# Side-chain replacements in a minibinder against a Ryr domain-containing protein

Target, a ryanodine receptor Ryr domain-containing protein from Alphaproteobacteria, or one domain of it: MNSDSFQESLNSIARTVHEAVRAWSTAHGQSDIPNWDDAPEWMRASTYESVVRVIENAGMSGRELHQFWVEEKMRDGWQYGPTKSSEARAHPLMIPFDELPVTERLKDDLVVAIVRALTRQEGDILEPVFRPETIND

Starting minibinder, 77 residues: NDEKKKKKEKLDKLKKRIEEEAEKVGGPFAKKFAEELIKRLDKNDKNVVKVLAALLQFLKPMKKEADDDDDDDDDKQ

The two are predicted to dock like this:
Amino acid sequence: MNSDSFQESLNSIARTVHEAVRAWSTAHGQSDIPNWDDAPEWMRASTYESVVRVIENAGMSGRELHQFWVEEKMRDGWQYGPTKSSEARAHPLMIPFDELPVTERLKDDLVVAIVRALTRQEGDILEPVFRPETIND
Amino acid sequence: NDEKKKKKEKLDKLKKRIEEEAEKVGGPFAKKFAEELIKRLDKNDKNVVKVLAALLQFLKPMKKEADDDDDDDDDKQ
Repeated sequence: MNSDSFQESLNSIARTVHEAVRAWSTAHGQSDIPNWDDAPEWMRASTYESVVRVIENAGMSGRELHQFWVEEKMRDGWQYGPTKSSEARAHPLMIPFDELPVTERLKDDLVVAIVRALTRQEGDILEPVFRPETIND
Repeated sequence: NDEKKKKKEKLDKLKKRIEEEAEKVGGPFAKKFAEELIKRLDKNDKNVVKVLAALLQFLKPMKKEADDDDDDDDDKQ
């Protein structure tokens, strides 16, 4: 029914976002991200999280998406470190958005742009948590 | 038929515009990214036009960041 249609739409959006991020990484010289079908579950879950955040927060920017990500990491006990280390719970991108490399700032903007393009709908399309009255058009 | 021809023409125009905007942004990254994204999109996907249109809109802020508002990342060139 509607929940099945919602999940299929969410899945389609997440796949598209993942492939765009993969293209971005390839352009940056990193080509070891697997395609969506081969990606491990934790990688797909990360993409779903980003997509849901953008859907749930109308008008969200790449800056705000980055801020939510930092807040999630802090809740999980992570902090800034110059080298990514799961053992130390340190991540080099836990810095203010304006201090990110341009490529990382634009990656967040790209994710937002794609999600909005695929969720800006008329008719029976994926809807945010809010009712249609708060998201006209 | 005519509908397929119209979609192909729209896709071709979008690809050309994307290549032009990536060239204006400058540097090899924007151009490479545009090429890789276009290559990975399923041209038969009904959403492909939406995604290409979003890429075109995305490149506008990318150009702005490369021109003026992002000069604090570089030396004075």

The site was a largely helical surface. The binder's second helix lay along target Ala20, Ala23, Trp24, Thr26, Ala27 and His28, while its third helix also reached target Trp24 and covered Thr16, Leu106, Asp109, Leu110 and Leu118.

All structures and effects on binding described here were computed, and none was measured. In each round a script made replacements in the template, meaning the best binder so far.

1. Glu36 to Tyr and Leu37 to Trp in helix 2, with Glu65 to Asp in helix 3, were predicted to diminish binding sharply. Binder Glu36 had rested against target Ala23 and Thr26, Leu37 against target Ala20 and Ala23, and Glu65 against target Leu106. The variant could not be placed reliably. Alanines let helices approach closely, so two large rings may have lacked room. The starting design remained the template.

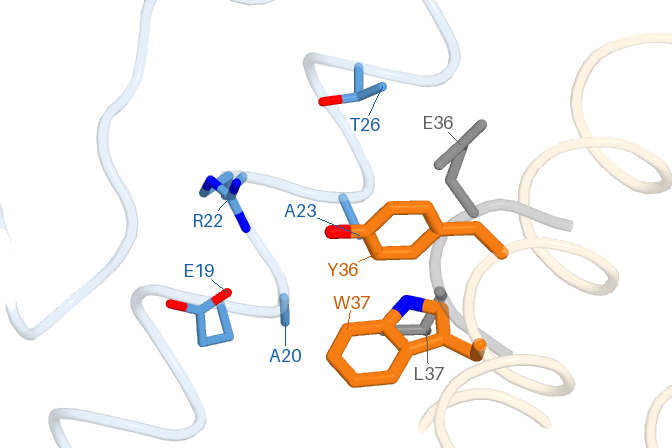
Leu37 to Trp and Glu36 to Tyr near target Ala20, Ala23 and Thr26, with old side chains gray, new ones orange and target residues blue. In every panel, a dashed line is a polar contact in that particular model; a bond that most other predictions lack is treated as absent in the text.

2. With Lys32 to Tyr, Phe33 to Leu and Lys50 to Met, predicted affinity was far lower, and the set was dropped. In helix 2, Lys32 had touched target Ala27, and Phe33 had spanned target Ala23, Trp24 and Leu110. Lys50 in helix 3 had met target Leu118. No dependable pose emerged. Losing the ring from that hydrophobic patch was a plausible cause, though it was not isolated.

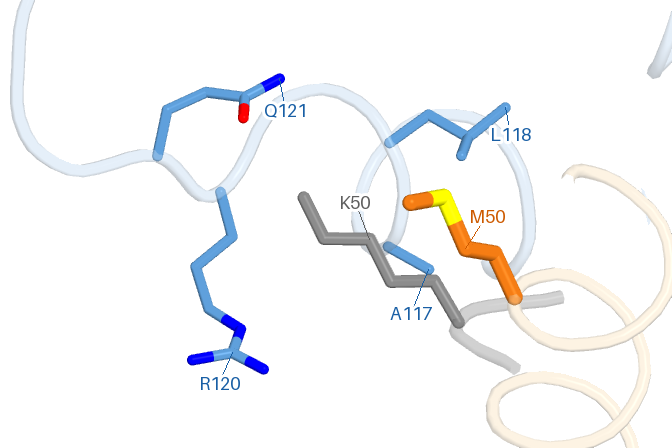
Lys50 to Met, laid onto the earlier pose, near target Ala117, Leu118, Arg120 and Gln121.

3. Phe33 to Tyr, Ala54 to Val and Phe58 to Tyr lowered predicted affinity and were not kept. In a shifted pose, binder Tyr33 hydrogen-bonded to the backbone of target Ala20, and Val54 settled against target Ala113. However, Phe58 in helix 3 had covered target Trp24, Leu106, Asp109 and Leu110, whereas Tyr58 reached only Asp109 and Ala113. The lost hydrophobic packing probably outweighed the gains.

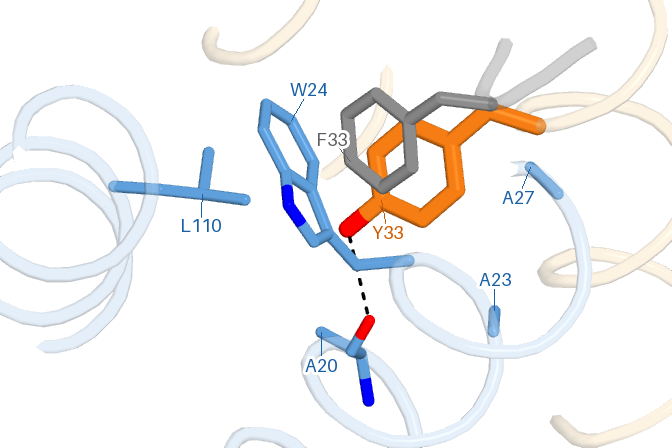
Phe33 to Tyr among target Ala20, Ala23, Trp24, Ala27 and Leu110.

4. Leu37 to Thr, Asn47 to Arg and Phe58 to Tyr gave much lower predicted affinity, so the template stood. All three binder positions had faced nonpolar side chains, with Asn47 in helix 3 lying on target Leu118. Added hydroxyls and a charge could have been costly to bury there, but the complex was too uncertain to show this.

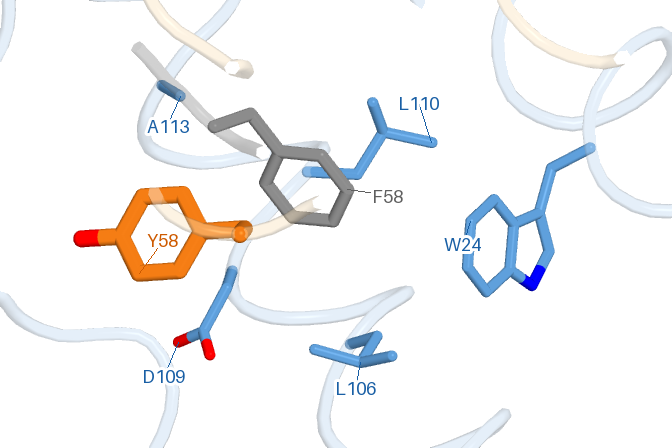
Phe58 to Tyr beside target Trp24, Leu106, Asp109 and Leu110.

5. Glu36 to Ile, Glu65 to Val and Asp70 to Gly were predicted to diminish binding greatly and were discarded. The set removed an acid from beside target Ala23 and Thr26, another from near the like-charged target Asp109, and a third from a binder loop with no lasting target contact. Without a credible pose, the loss could not be assigned to any one of them.

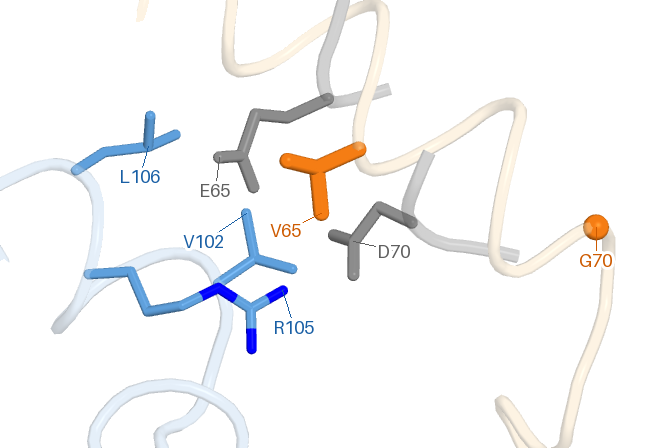
Glu65 to Val and Asp70 to Gly, laid onto the earlier pose, with target Val102, Arg105 and Leu106.

6. Predicted affinity fell steeply with Phe33 to Tyr, Leu37 to Ala and Arg40 to Trp, all in helix 2, and none was retained. Binder Arg40 had leaned on target Ala23 and hydrogen-bonded to Thr26. The variant's placement was unreliable. Replacing that arginine while trimming the neighbouring leucine may have spoiled the fit between the helices.

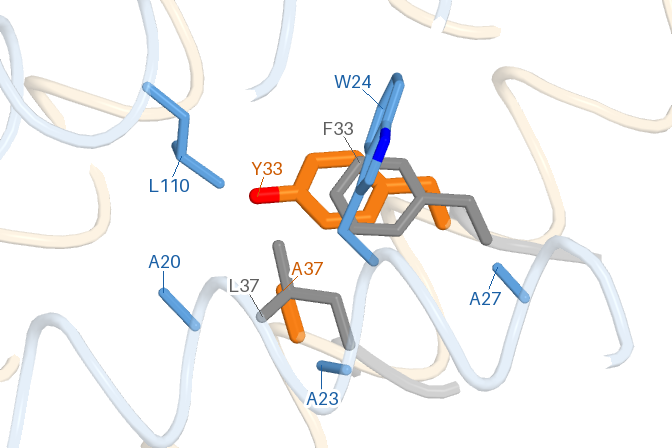
Phe33 to Tyr and Leu37 to Ala opposite target Ala20, Ala23, Trp24 and Leu110.

7. Glu36 to Phe, made alone, was predicted to diminish binding severely and was rejected. Where glutamate had fitted against target Ala23 and Thr26, phenylalanine left no convincing bound arrangement. Either the ring's bulk or the missing charge could have been responsible, and the result suggested that position 36 had contributed to the losses in rounds 1 and 5.

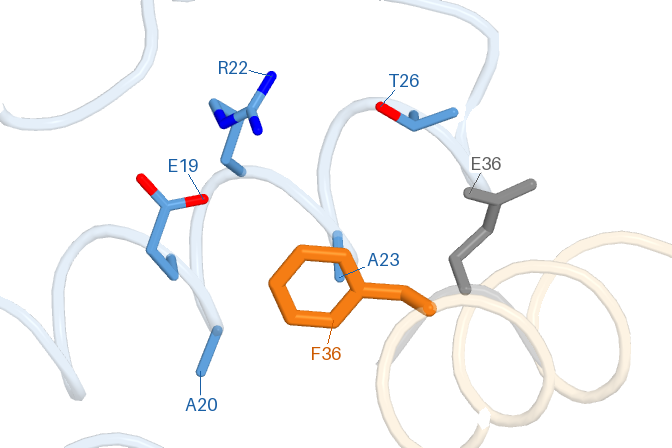
Glu36 to Phe, laid onto the earlier pose, near target Arg22, Ala23 and Thr26.

8. Asp69 to Glu, at the end of helix 3, was predicted to boost binding, and this variant became the template. Neither side chain held a steady target contact, but the pose moved. Binder Arg40 gained a salt bridge to target Glu19 and lost its hydrogen bond to target Thr26, while binder Phe29 and Leu37 drew away from target Trp24 and Ala23, respectively. Glutamate suits a helix better than aspartate does, so the benefit may have been indirect.

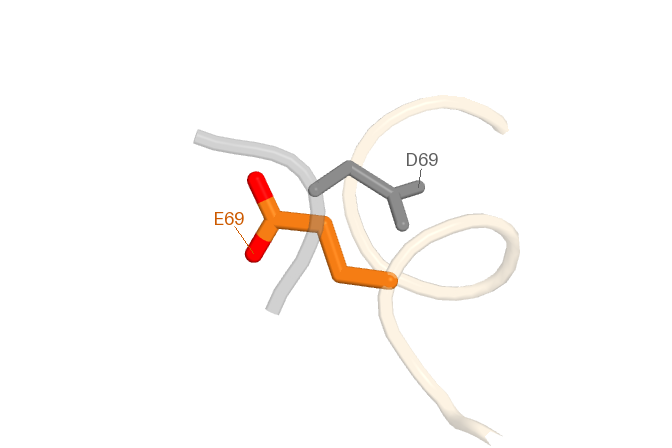
Asp69 to Glu, with no target residue close enough to draw.

9. Ala53 to Val, Glu65 to Val and Asp70 to Gly raised predicted affinity, and all were carried forward. Binder Glu65 had by now lost steady contact, whereas Val65 nestled against target Val102 and Leu106. The pose shifted again, returning binder Phe29 to target Trp24, while positions 53 and 70 had no regular partners. Matching valine to a nonpolar patch probably helped. Two of these replacements had appeared in round 5, which further implicated Ile36 there, although the template had differed.

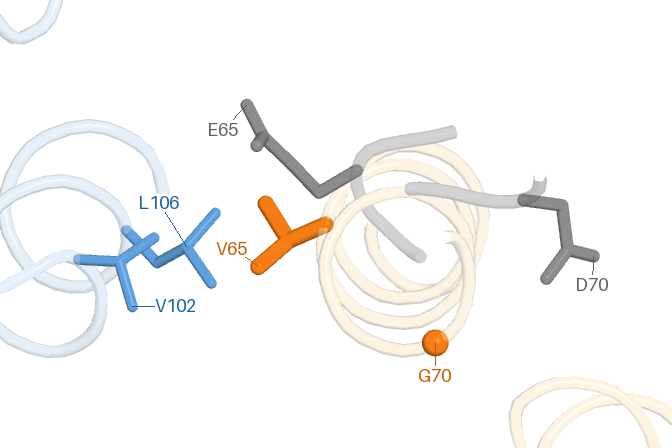
Glu65 to Val and Asp70 to Gly with target Val102 and Leu106.

10. Predicted affinity was lower after Phe29 to Pro, Val49 to Leu and Ala54 to Gly, leaving the template unchanged. Phe29 in helix 2 had covered target Trp24, Ala27 and His28, and proline kept only His28. Binder Leu49 reached target Leu126, but in the altered pose Glu36 slipped off target Thr26. The missing ring was a likely cause, and glycine may also have loosened helix 3.

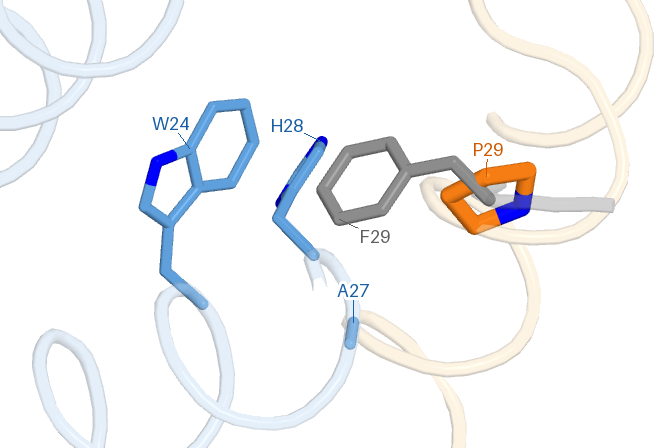
Phe29 to Pro beside target Trp24, Ala27 and His28.

11. Lys15 to Arg and Arg17 to Met in helix 1, with Asp71 to Leu in the tail, were predicted to boost binding and gave the new template. Unlike the arginine before it, Met17 lay against target Val129. Leu71 only grazed target Thr103 and Leu106, and Arg15 had no steady partner. Elsewhere, binder Lys50 gained a hydrogen bond to the backbone of target Arg120, and Glu69 a salt bridge to target Arg105. The broader interface plausibly explained the gain, though no replacement could be credited alone.

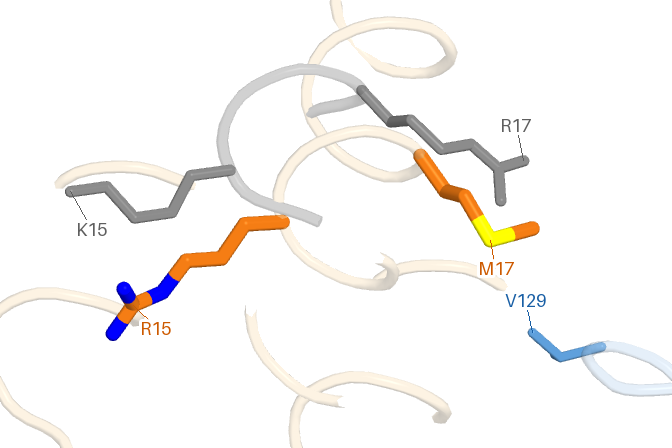
Arg17 to Met and Lys15 to Arg, shown with target Val129.

12. Phe29 to Pro, Glu36 to Ile and Lys76 to Asn brought a large fall in predicted affinity and were set aside. Pro29 again touched only target His28, and position 76 in the tail stayed uninvolved. Ile36 covered target Ala23, Thr26 and Ala27, yet binder Arg40 lost target Glu19 and Ala23, and Val65 lost target Val102. The fall exceeded that of round 10, suggesting that nonpolar packing could not stand in for glutamate at position 36.

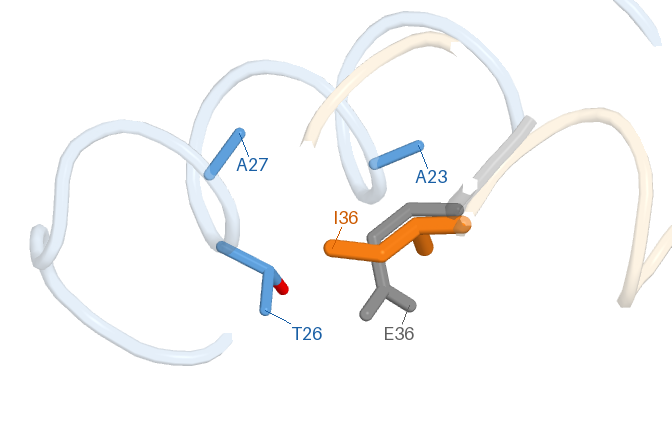
Glu36 to Ile against target Ala23, Thr26 and Ala27.

13. Phe29 to Ala, on its own, was predicted to diminish binding and was not adopted. Alanine retained target His28 but could not reach Trp24 or Ala27. Since alanine is comfortable in a helix, this pointed to the ring's packing as the thing that mattered, which also fitted both proline variants.

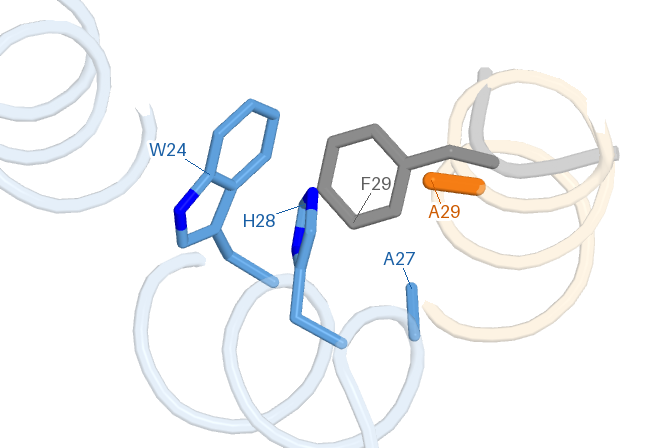
Phe29 to Ala next to target Trp24, Ala27 and His28.

14. For Phe33 to Leu, Glu36 to Leu and Pro61 to Phe, predicted affinity was much lower, and the template held. Leu33 still met target Ala23 and Trp24 but fell short of Leu110, while Leu36 kept the glutamate's neighbours without its charge. Phe61 in helix 3 gained packing against target Leu106 and Asp109. That apparently did not offset the changes in helix 2 or the more distant losses, which included a hydrogen bond from binder Asn47 to target Ser12.

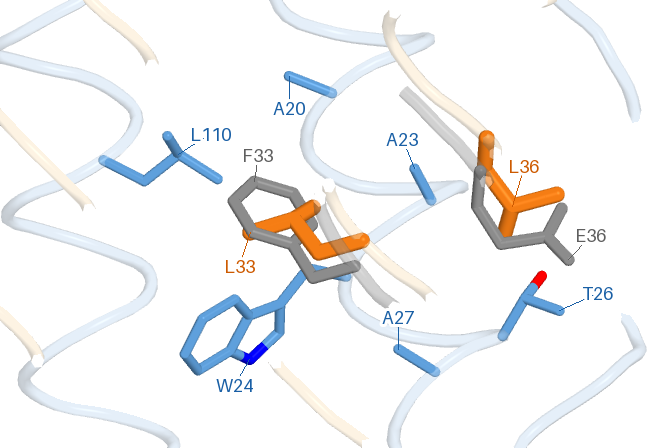
Phe33 to Leu and Glu36 to Leu with target Ala23, Trp24, Thr26 and Leu110.

15. Lys46 to Pro, Val51 to Ile and Asp75 to Lys were predicted to diminish binding markedly and went no further. Only Val51, in helix 3, had been in steady contact, with target Leu118, and the variant had no trustworthy pose. The contacts did not explain so large a loss, although proline just before helix 3 could have distorted the loop.

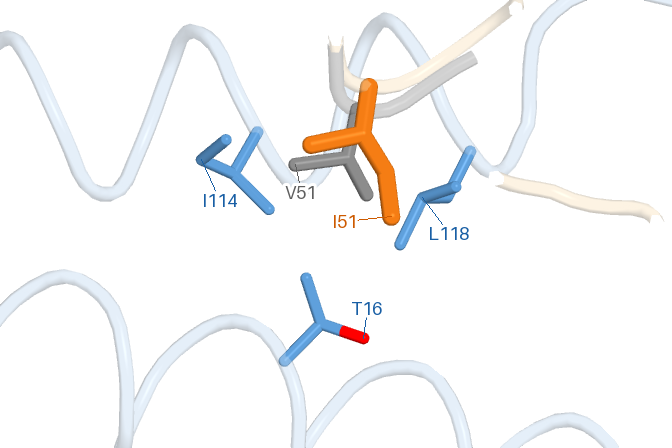
Val51 to Ile near target Thr16, Ile114 and Leu118.

16. Glu36 to Lys, Leu37 to Ile and Glu69 to Ser left predicted affinity far below that of the template, which was retained. The set reversed the charge at position 36, changed the branching of the side chain facing target Ala20, and removed the partner of target Arg105. No clear binding mode remained. Repulsion of Lys36 by binder Arg40 and target Arg22 was one possible contribution.

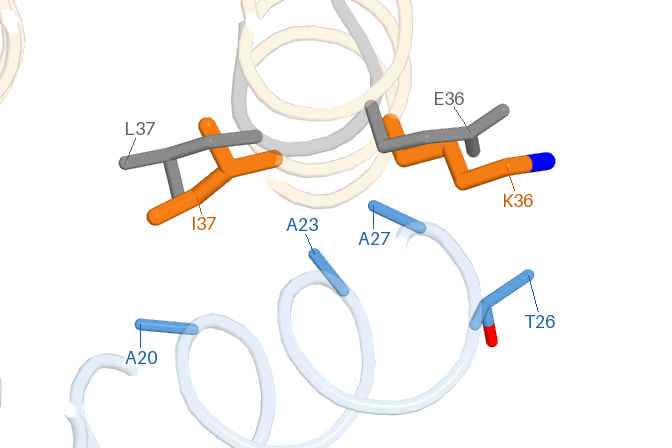
Glu36 to Lys and Leu37 to Ile opposite target Ala20, Ala23 and Thr26.

17. Phe29 to Val, Phe33 to Glu and Glu36 to Gln were predicted to diminish binding drastically and were dropped. Both helix 2 rings that had flanked target Trp24 were gone, and the binder could not be positioned with confidence. A carboxylate would presumably have been hard to bury between target Trp24 and Leu110. The effect of the milder glutamine replacement could not be separated out.

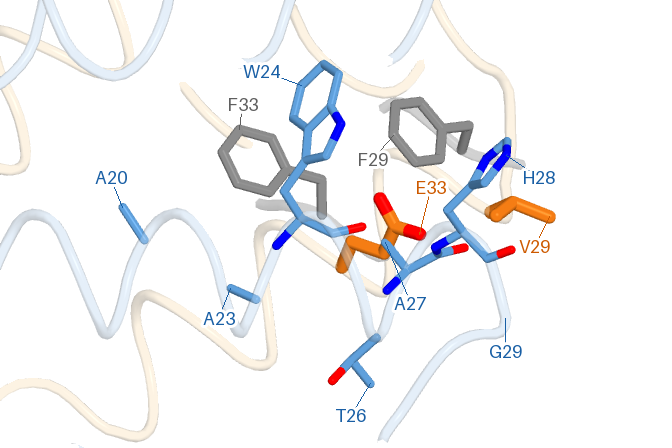
Phe33 to Glu and Phe29 to Val, laid onto the earlier pose, near target Ala23, Trp24, Ala27 and His28.

18. Leu56 to Ala, a single replacement in helix 3, gave far lower predicted affinity and was not kept. The leucine had merely brushed target Val129, yet without it the pose shifted. Binder Leu14 left target Phe130, Val49 left target Leu126, and Lys50 lost its hydrogen bond to target Arg120. Leu56 may therefore have braced helices 1 and 3 in the arrangement that presented those residues.

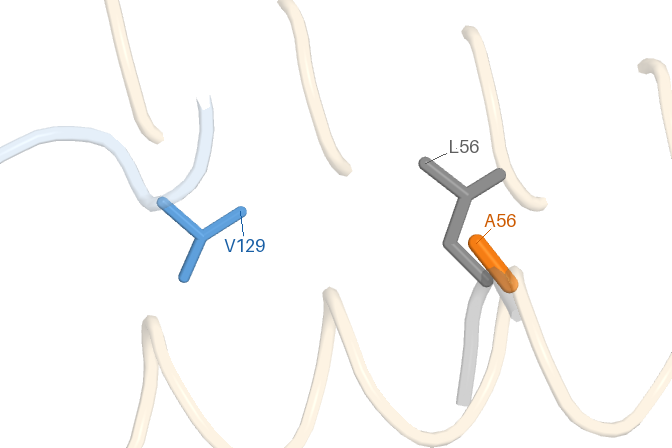
Leu56 to Ala beside target Val129.

The best design was the template from round 11, whose predicted affinity was far higher than that of the start. It carried Lys15 to Arg, Arg17 to Met, Ala53 to Val, Glu65 to Val, Asp69 to Glu, Asp70 to Gly and Asp71 to Leu.

Final sequence: NDEKKKKKEKLDKLRKMIEEEAEKVGGPFAKKFAEELIKRLDKNDKNVVKVLVALLQFLKPMKKVADDEGLDDDDKQ

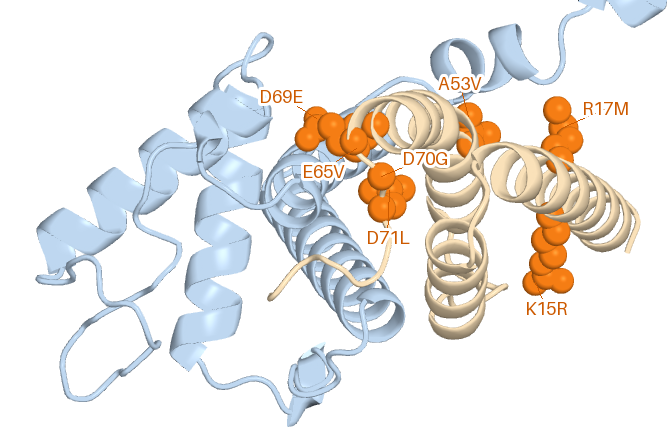
The final complex, with the target pale blue, the binder pale orange and side chains that differ from the start as orange spheres.

The predictions favored a binder that surrounded target Trp24 with Phe29, Phe33, Phe58 and Met62, with the rings at 33 and 58 also reaching target Leu110. Of these, only Phe29 was tested alone. Along the target's alanine-rich helix they favored binder Leu37 and especially Glu36, since every variant lacking that glutamate had much lower predicted affinity.

Around this core, the favored design placed moderate nonpolar side chains on nonpolar patches: Val51 on target Leu118, Val65 on target Val102 and Leu106, Val53 on target Ile125 and Leu126, and Met17 on target Val129. Binder Lys50 lay along target Leu118 and bonded to the backbone of target Arg120. At the edges, binder Lys10, Arg40 and Glu69 formed salt bridges with target Glu122, Glu19 and Arg105, respectively. The predictions argued against smaller or more polar residues in place of the core phenylalanines, against aromatic, aliphatic or positive side chains at position 36, and against trimming Leu56, however little of the target it touched.